Side-chain changes in a minibinder against a DUF2007 protein

The target is a DUF2007 domain-containing protein from Cyanobacteriota.

Target sequence: MSERVYYNPRMPLAVYRELAAHLQLLDGVSVRLLPQTCSHFDYGLSQIAGIAVAVPPTLDRDAQARCEEILEHYGLQHGGWQC

Starting minibinder sequence: SLEEFLRKAFEKKDYKAIEEGVKRFEELAKKSPEEALKAASRFLFFADIVMASSKKDREEMAEILKKVLEILEKNLPNNPKTKAWKEVLEEILQ

Co-folded model of the target and the binder:
Amino acid sequence: MSERVYYNPRMPLAVYRELAAHLQLLDGVSVRLLPQTCSHFDYGLSQIAGIAVAVPPTLDRDAQARCEEILEHYGLQHGGWQC
Amino acid sequence: SLEEFLRKAFEKKDYKAIEEGVKRFEELAKKSPEEALKAASRFLFFADIVMASSKKDREEMAEILKKVLEILEKNLPNNPKTKAWKEVLEEILQ
Repeated sequence: MSERVYYNPRMPLAVYRELAAHLQLLDGVSVRLLPQTCSHFDYGLSQIAGIAVAVPPTLDRDAQARCEEILEHYGLQHGGWQC
Repeated sequence: SLEEFLRKAFEKKDYKAIEEGVKRFEELAKKSPEEALKAASRFLFFADIVMASSKKDREEMAEILKKVLEILEKNLPNNPKTKAWKEVLEEILQ
């Protein structure tokens, strides 16, 4: 299982919360918001929340496609993800 | 499929077709809770896309999503995903 962190410096925390809520409805998808107070100094994300998304390789293909669609939708609204 | 029907209906902002989709969703919720929960998440996604691109449609999308919530609460009241779905709706409508 791999975890990917999605970061966009222009994305408000409220939008990150909305994105997380959408993704959590998908079976098998794990999502964590990276709050500023819980950030490690090594990330450089201390002031900006990112979203960590874990998608297991055994996830249903339909759920994988929906996860990608949701992430793309939110990314496009805010100028794209920086990984 | 219901997902393909919904995608086209939302893309065209065809409210009559969307209401037909809600009726088909209610029938699905009575037969298959797992498939209903998947379809409900598609309602949220498609409606969210419309609301992001059209502020004038926001109130009508909210009413459609509230109808979906009512159907989930009626047919799947004890499912933790019904509560989760309600919370997503509240986040979207802020």

All structures and effects on binding described here are computed predictions, not measurements.

The first design makes the change D48L in helix 3 of the binder. D48 forms hydrogen bonds with the target's H73 and Y74, but also lies near the target's E18, another negative charge. Computed binding goes up sharply. L48 packs against the same histidine and tyrosine, suggesting that nonpolar contact with these rings, free of repulsion from E18, is worth more than the hydrogen bonds. This design becomes the parent sequence, the best so far and the basis for further changes.

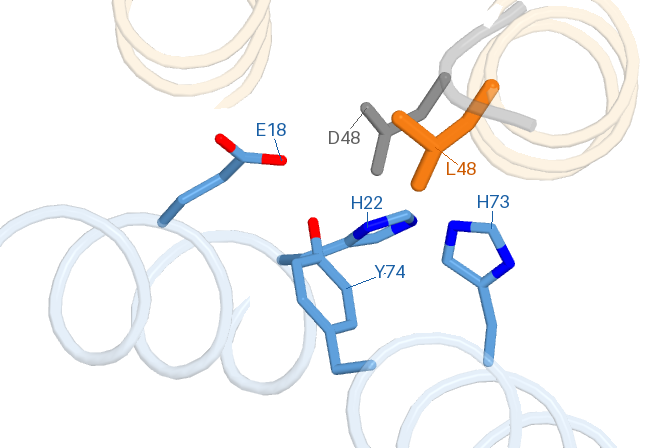
D48L beside target E18, H22, H73 and Y74, with the old side chain in gray, the new one in orange and target residues in blue. In every panel, a dashed line is a polar contact in that particular model; the text counts only contacts that most of the models share.

About one turn away, F45K replaces a phenylalanine that rests against the target's E69, I70 and H73. The design ranks far lower and is set aside. It cannot be placed reliably on the target, so its contacts are unknown. Lysine could in principle pair with E69, but its flexible, charged side chain is probably a poor substitute for a broad nonpolar ring.

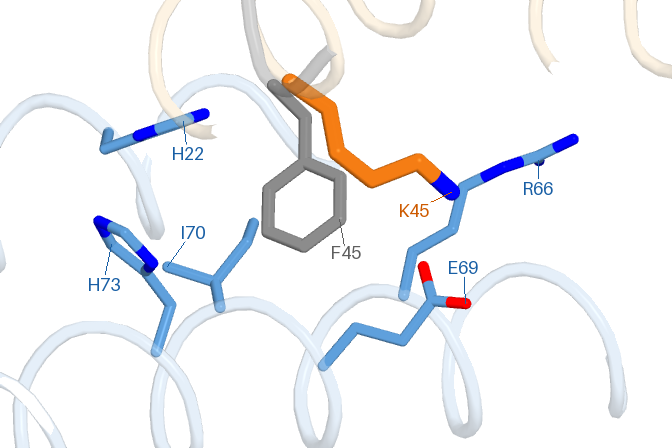
F45K laid onto the parent's pose, with target H22, R66, E69, I70 and H73.

S41V, also in helix 3, alters a serine that only grazes the target's H22 and L25. This change is predicted to be highly advantageous. V41 packs against L25, and elsewhere the binder's E91 gains a salt bridge to the target's R17. A small hydrophobic group plausibly suits the leucine surface better than a hydroxyl does. The parent sequence now carries S41V and D48L.

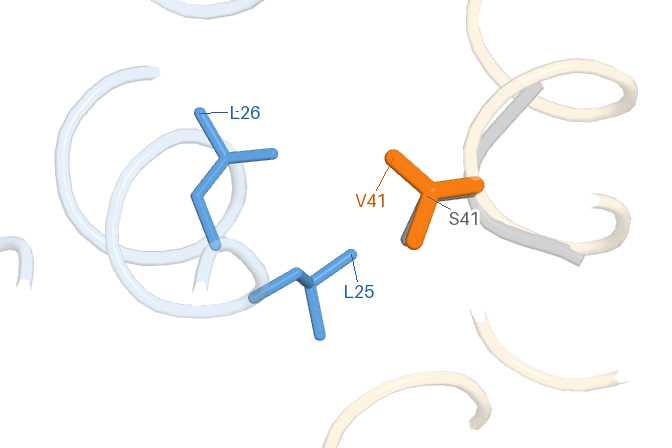
S41V with target L25 and L26.

F45A trims to a methyl group the side chain that meets the target's E69, I70 and H73. Computed binding goes down steeply, and F45 stays. A45 makes only faint contact with the target's H22 and I70, and the salt bridge between binder R42 and target E69 disappears. Because alanine adds no charge, the result suggests that losing the ring is costly in itself.

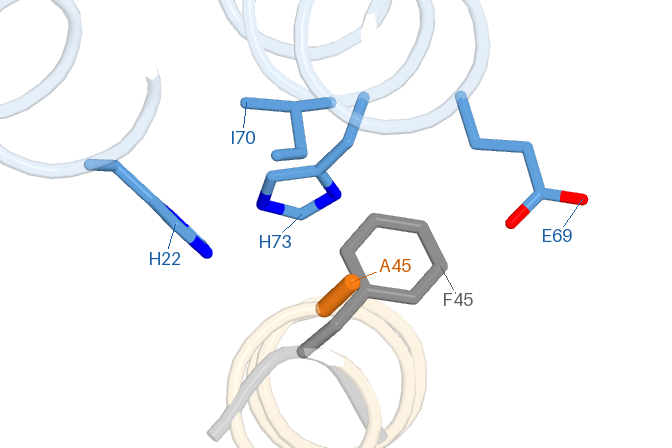
F45A with target H22, E69, I70 and H73.

The next design combines L44Q and A52T in helix 3. L44 lies against the target's H22, while A52 brushes the target's H73 and Q77. Together the changes are expected to reduce affinity greatly, and neither is kept. No dependable bound structure emerges. A polar amide may fit poorly where leucine packed, and threonine is less favorable in a helix than alanine, but their effects cannot be separated here.

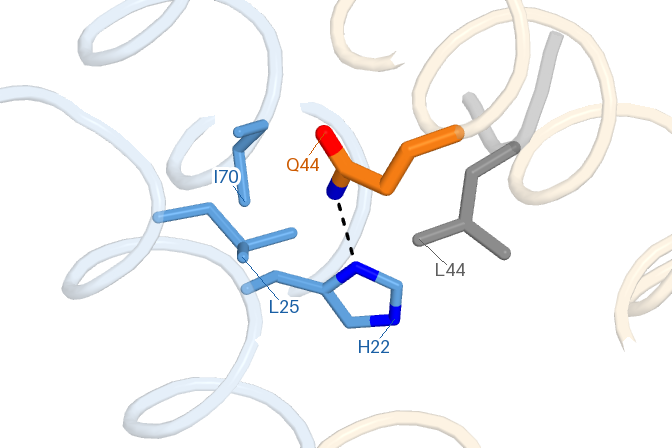
L44Q with target H22, L25 and I70.

F45K is now paired with M61L. F45 contacts the target's E69, I70 and H73, whereas M61, in binder helix 4, has no consistent contact with the target. The pair ranks far below the parent sequence and is dropped. Its placement on the target is uncertain. F45K alone behaved the same way in an earlier parent, so it is probably enough to explain the loss, and the effect of M61L remains unknown.

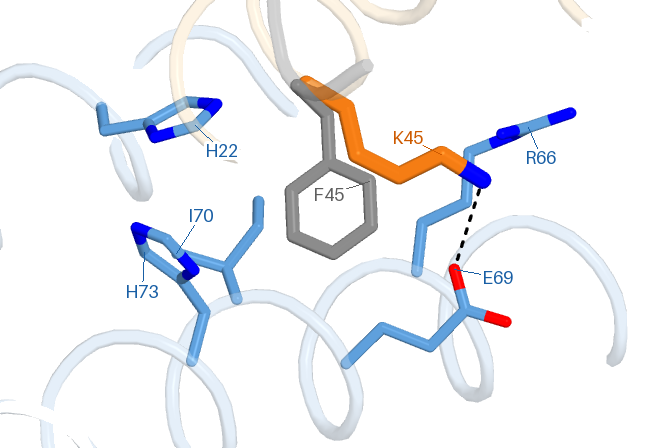
F45K with target H22, R66, E69, I70 and H73.

F45P puts proline in place of the same ring facing the target's E69, I70 and H73. The change is predicted to be severely damaging and is not adopted. There is no trustworthy complex to inspect. Proline removes the aromatic surface and lacks the backbone NH needed for helical hydrogen bonding, so it may distort binder helix 3 as well.

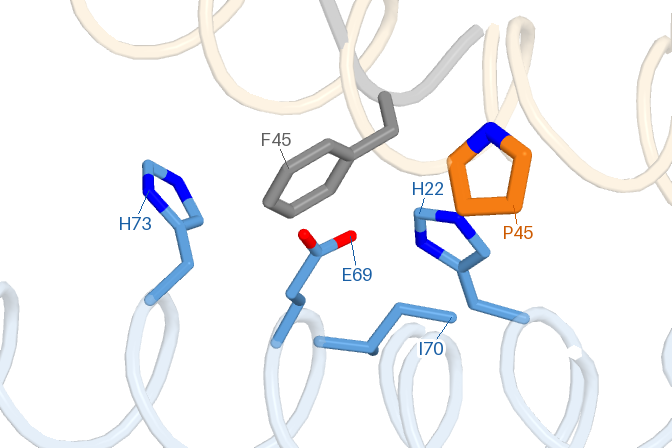
F45P laid onto the parent's pose, with target H22, E69, I70 and H73.

Another design joins F45Y with I92H. The first adds a hydroxyl to the ring lying on the target's E69, I70 and H73, and the second replaces a helix 5 isoleucine that touches the target's E18. Computed binding falls a long way, leaving the parent sequence as it is. The binding arrangement is unresolved. The hydroxyl may be hard to accommodate, or histidine may pack less well than isoleucine, so this pair does not settle whether tyrosine alone would serve.

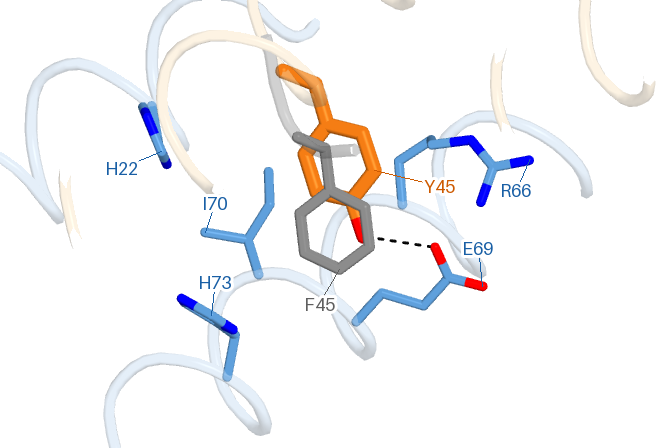
F45Y with target H22, R66, E69, I70 and H73.

A52P changes the helix 3 alanine that lightly touches the target's H73 and Q77. It ranks much lower, and alanine is retained. No reliable pose is found. With so little direct contact to lose, the likelier explanation is that proline disturbs the helix carrying the binder's V41, L44, F45 and L48. A position at the edge of an interface can still matter through its backbone.

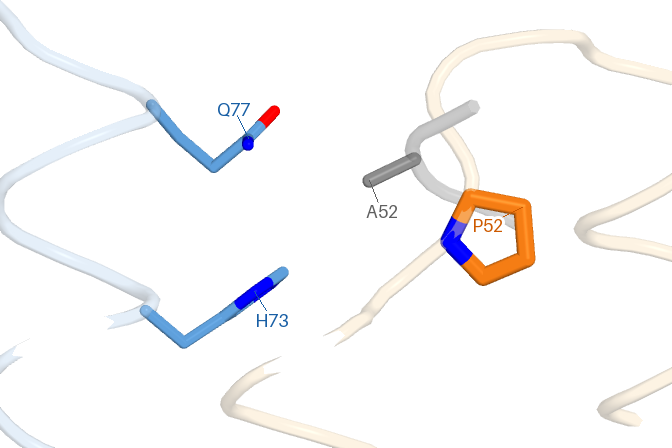
A52P laid onto the parent's pose, with target H73 and Q77.

L44F and L48F together introduce aromatic rings where L44 meets the target's H22 and L48 meets the target's H73 and Y74. A large reduction in affinity is expected, so both leucines remain. The design has no well-defined position on the target. Both changes preserve hydrophobic character, which points to size or shape as the difficulty, though either ring or both could be responsible.

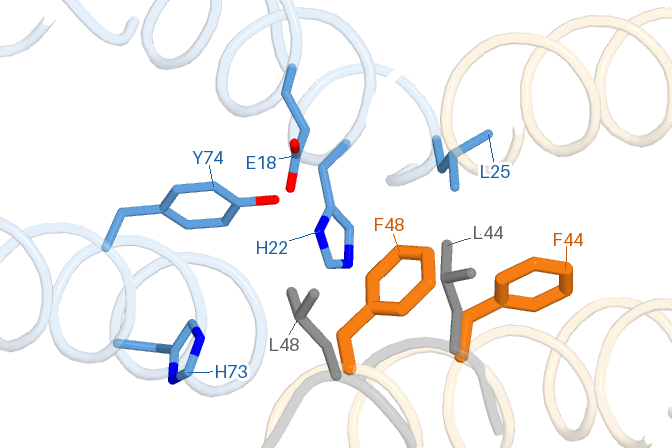
L44F and L48F laid onto the parent's pose, with target E18, H22, L25, H73 and Y74.

I49F enlarges a helix 3 residue that just reaches the target's H73. Computed binding goes down markedly, and the change is discarded. F49 does pack against H73, more fully than isoleucine did, so the contacts do not explain the loss. Closer contact in a model need not mean a higher-ranking design.

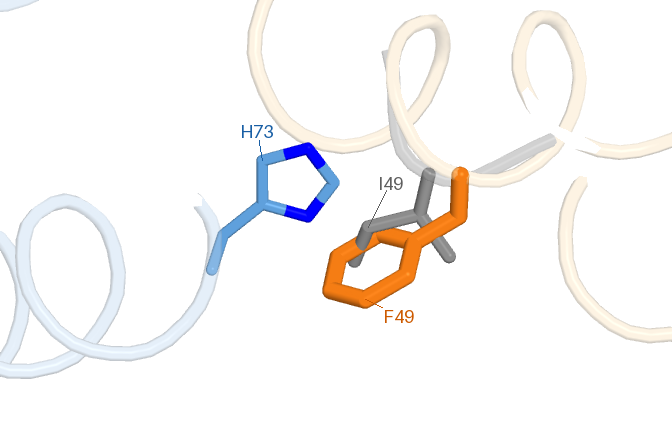
I49F with target H73.

With L44M, the leucine resting on the target's H22 gives way to an unbranched side chain of similar volume. The change is predicted to be tolerated, ranking about level with the parent sequence, which keeps L44. M44 touches H22 only lightly. Moderate size and nonpolar character may matter more at this position than the exact fit against the histidine.

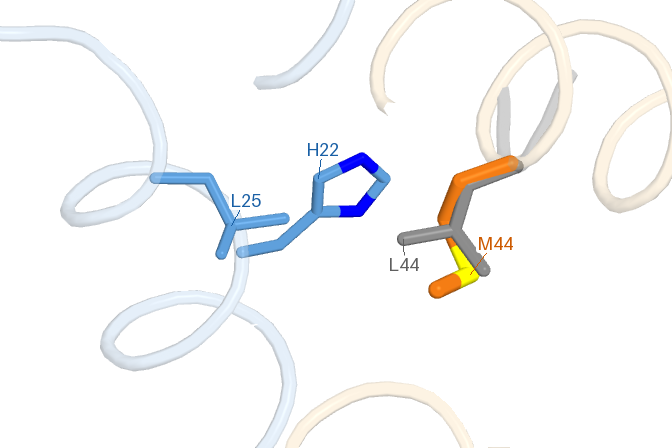
L44M with target H22 and L25.

In binder helix 5, K81F replaces a lysine that forms a salt bridge with D27, in a loop of the target. The design ranks far lower and is not carried forward. Its bound structure is too uncertain to interpret. Phenylalanine cannot supply the positive charge, and setting a nonpolar ring beside a carboxylate is probably a poor exchange for an ion pair.

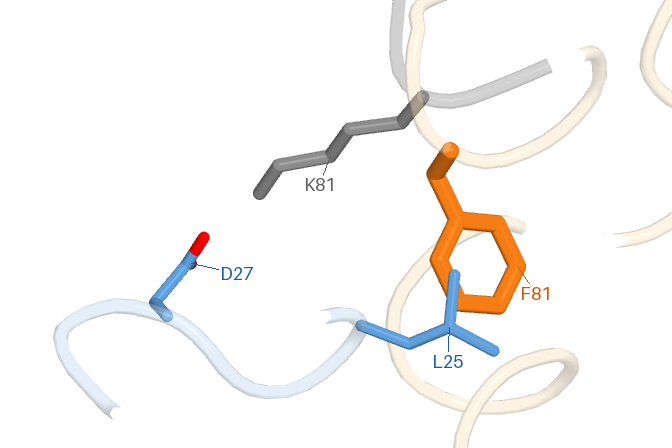
K81F laid onto the parent's pose, with target L25 and D27.

L44N places a short amide where leucine contacts the target's H22. This is predicted to be strongly damaging, and L44 is kept. N44 forms a hydrogen bond to H22 and packs against the target's L25. Other contacts shift too: binder L48 reaches target H22, binder R58 pairs with target E18, binder E91 packs against target R17, and binder R7 is no longer near the like-charged target R66. However, binder V41 loses its packing with L25, as does binder F45 with target H73. The gains apparently fail to repay the disturbed hydrophobic packing.

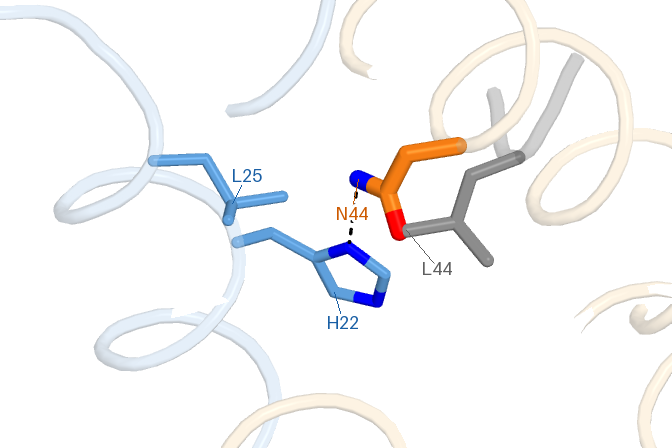
L44N with target H22 and L25.

V41W substitutes the largest aromatic side chain for the valine on the target's L25. Computed binding drops heavily, so valine stays. The binder cannot be positioned with confidence. Taken with the advantage of valine over serine, this suggests a site that rewards a compact nonpolar group but lacks room for an indole ring.

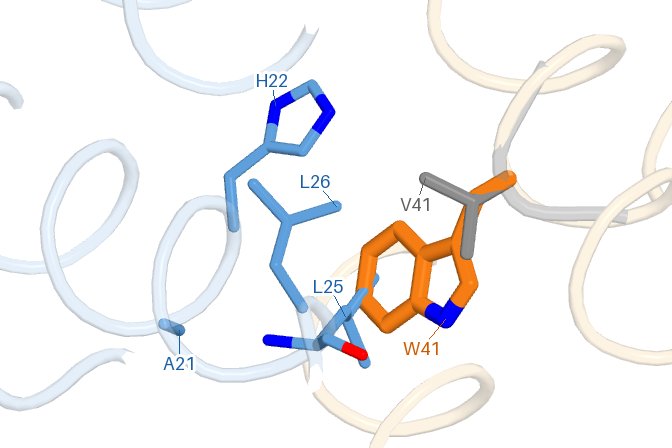
V41W laid onto the parent's pose, with target A21, H22, L25 and L26.

W85Q and I92N are made together in helix 5, where W85 lies against the target's L25 and I92 against the target's E18. The combination is expected to reduce affinity substantially and is rejected. No convincing complex is obtained. Exchanging both hydrophobic side chains for amides could weaken the interface or the binder's own fold, and the loss cannot be assigned to either change alone.

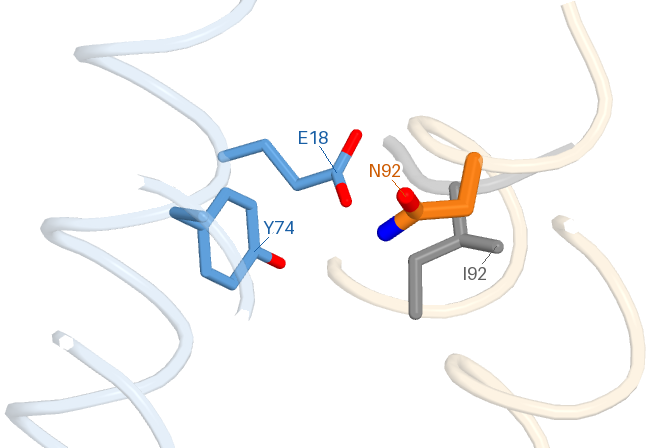
I92N laid onto the parent's pose, with target E18 and Y74.

The next design carries L48D and A52R. L48 packs against the target's H73 and Y74, and A52 skims the target's H73 and Q77. It ranks lower, and the parent sequence stands. D48 and R52 each hydrogen-bond to H73 and pack against it, and R52 also lies along Q77. Yet D48 is again close to the target's E18, its position no longer contacts Y74, and binder E91 loses its salt bridge to target R17. Given the first design, aspartate is the likely liability, while the contribution of arginine is not isolated.

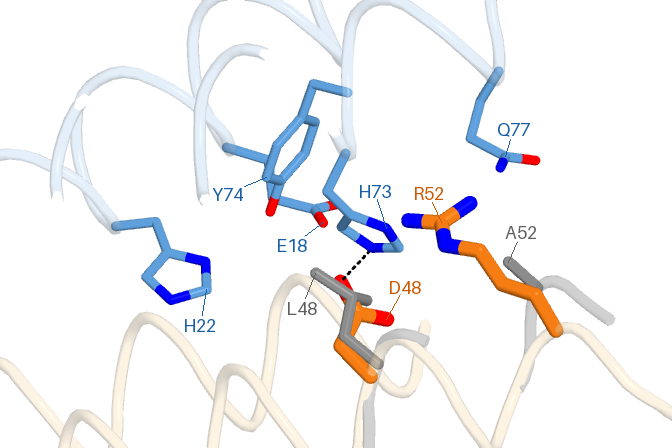
L48D and A52R with target E18, H22, H73, Y74 and Q77.

E3D and E91K alter separate helices of the binder. E3, in helix 1, is in marginal contact with the target's R66, while E91, in helix 5, forms a salt bridge with the target's R17 and packs against the target's E18. Computed binding goes up, and both changes enter the parent sequence. D3 has no persistent target contact, whereas K91 lies along the target's R17, E18 and A21. Lysine's long carbon chain may cover this surface better, and its charge may suit E18, although neither change is tested alone.

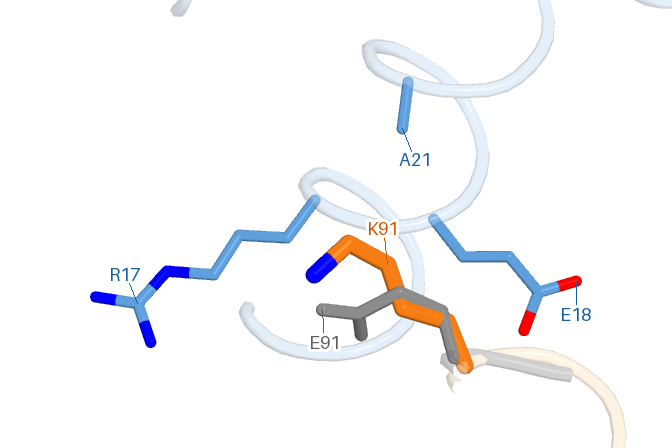
E91K with target R17, E18 and A21.

I49F is then made in this new parent sequence, in which I49 packs against the target's H73. The change is predicted to be damaging, and isoleucine is retained. F49 now makes only glancing contact with H73. Phenylalanine ranks lower in both backgrounds, whether that contact grows or shrinks, so its bulk or shape may be unsuitable in a way the contacts do not reveal.

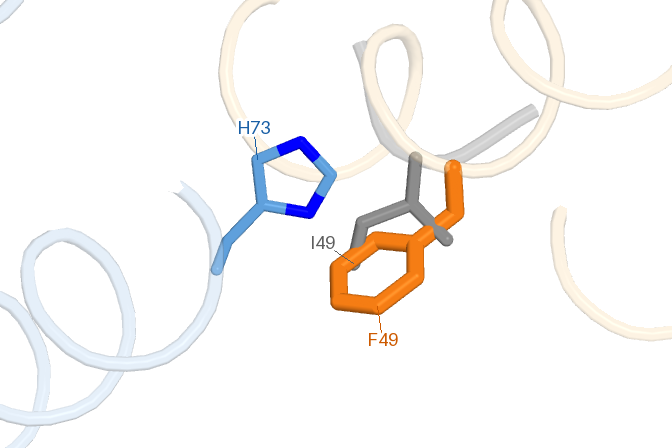
I49F beside target H73.

The best design overall carries E3D, S41V, D48L and E91K. It ranks far higher than the starting design, and its interface is predicted with confidence.

Final sequence: SLDEFLRKAFEKKDYKAIEEGVKRFEELAKKSPEEALKAAVRFLFFALIVMASSKKDREEMAEILKKVLEILEKNLPNNPKTKAWKEVLEKILQ

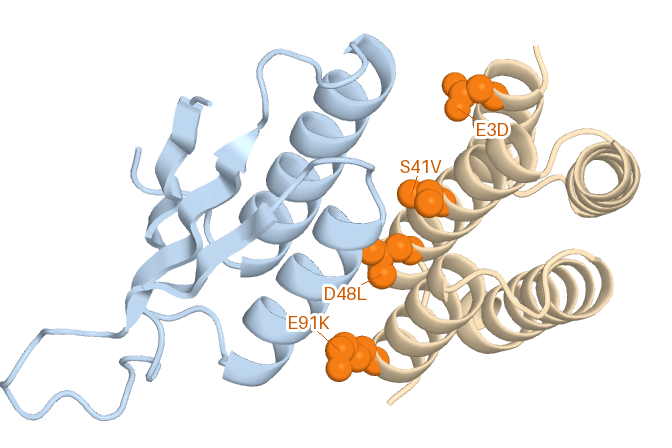
The final complex, with the target in pale blue, the binder in pale orange and the side chains changed by E3D, S41V, D48L and E91K as orange spheres.

Against this target, the predictions favor a closely fitted hydrophobic face on binder helix 3. Position 41 suits a compact nonpolar residue such as valine against target L25, and position 44 takes leucine or methionine beside target H22. Position 45 favors phenylalanine over target E69 and I70, position 48 leucine against target H73 and Y74, and position 49 isoleucine beside H73. Binder helix 5 extends this surface, with W85 on target L25, V88 on target A21, H22 and L25, K91 along target R17, E18 and A21, and I92 on E18, although their individual contributions are not established.

Around this packing, the favored design sets positive side chains against the target's acidic residues. Binder K81 pairs with target D27, binder R7 and R42 with target E69, and binder K38 with target D60. Of these, only K81 is probed directly, and the predictions favor keeping it. They argue against a negative charge at binder position 48, small polar residues at 41 or 44, loss of the ring at 45, and proline in helix 3. They also discourage larger aromatic residues at 41, at 49, or at 44 and 48 together, so the nonpolar side chains should match the size and shape of each site.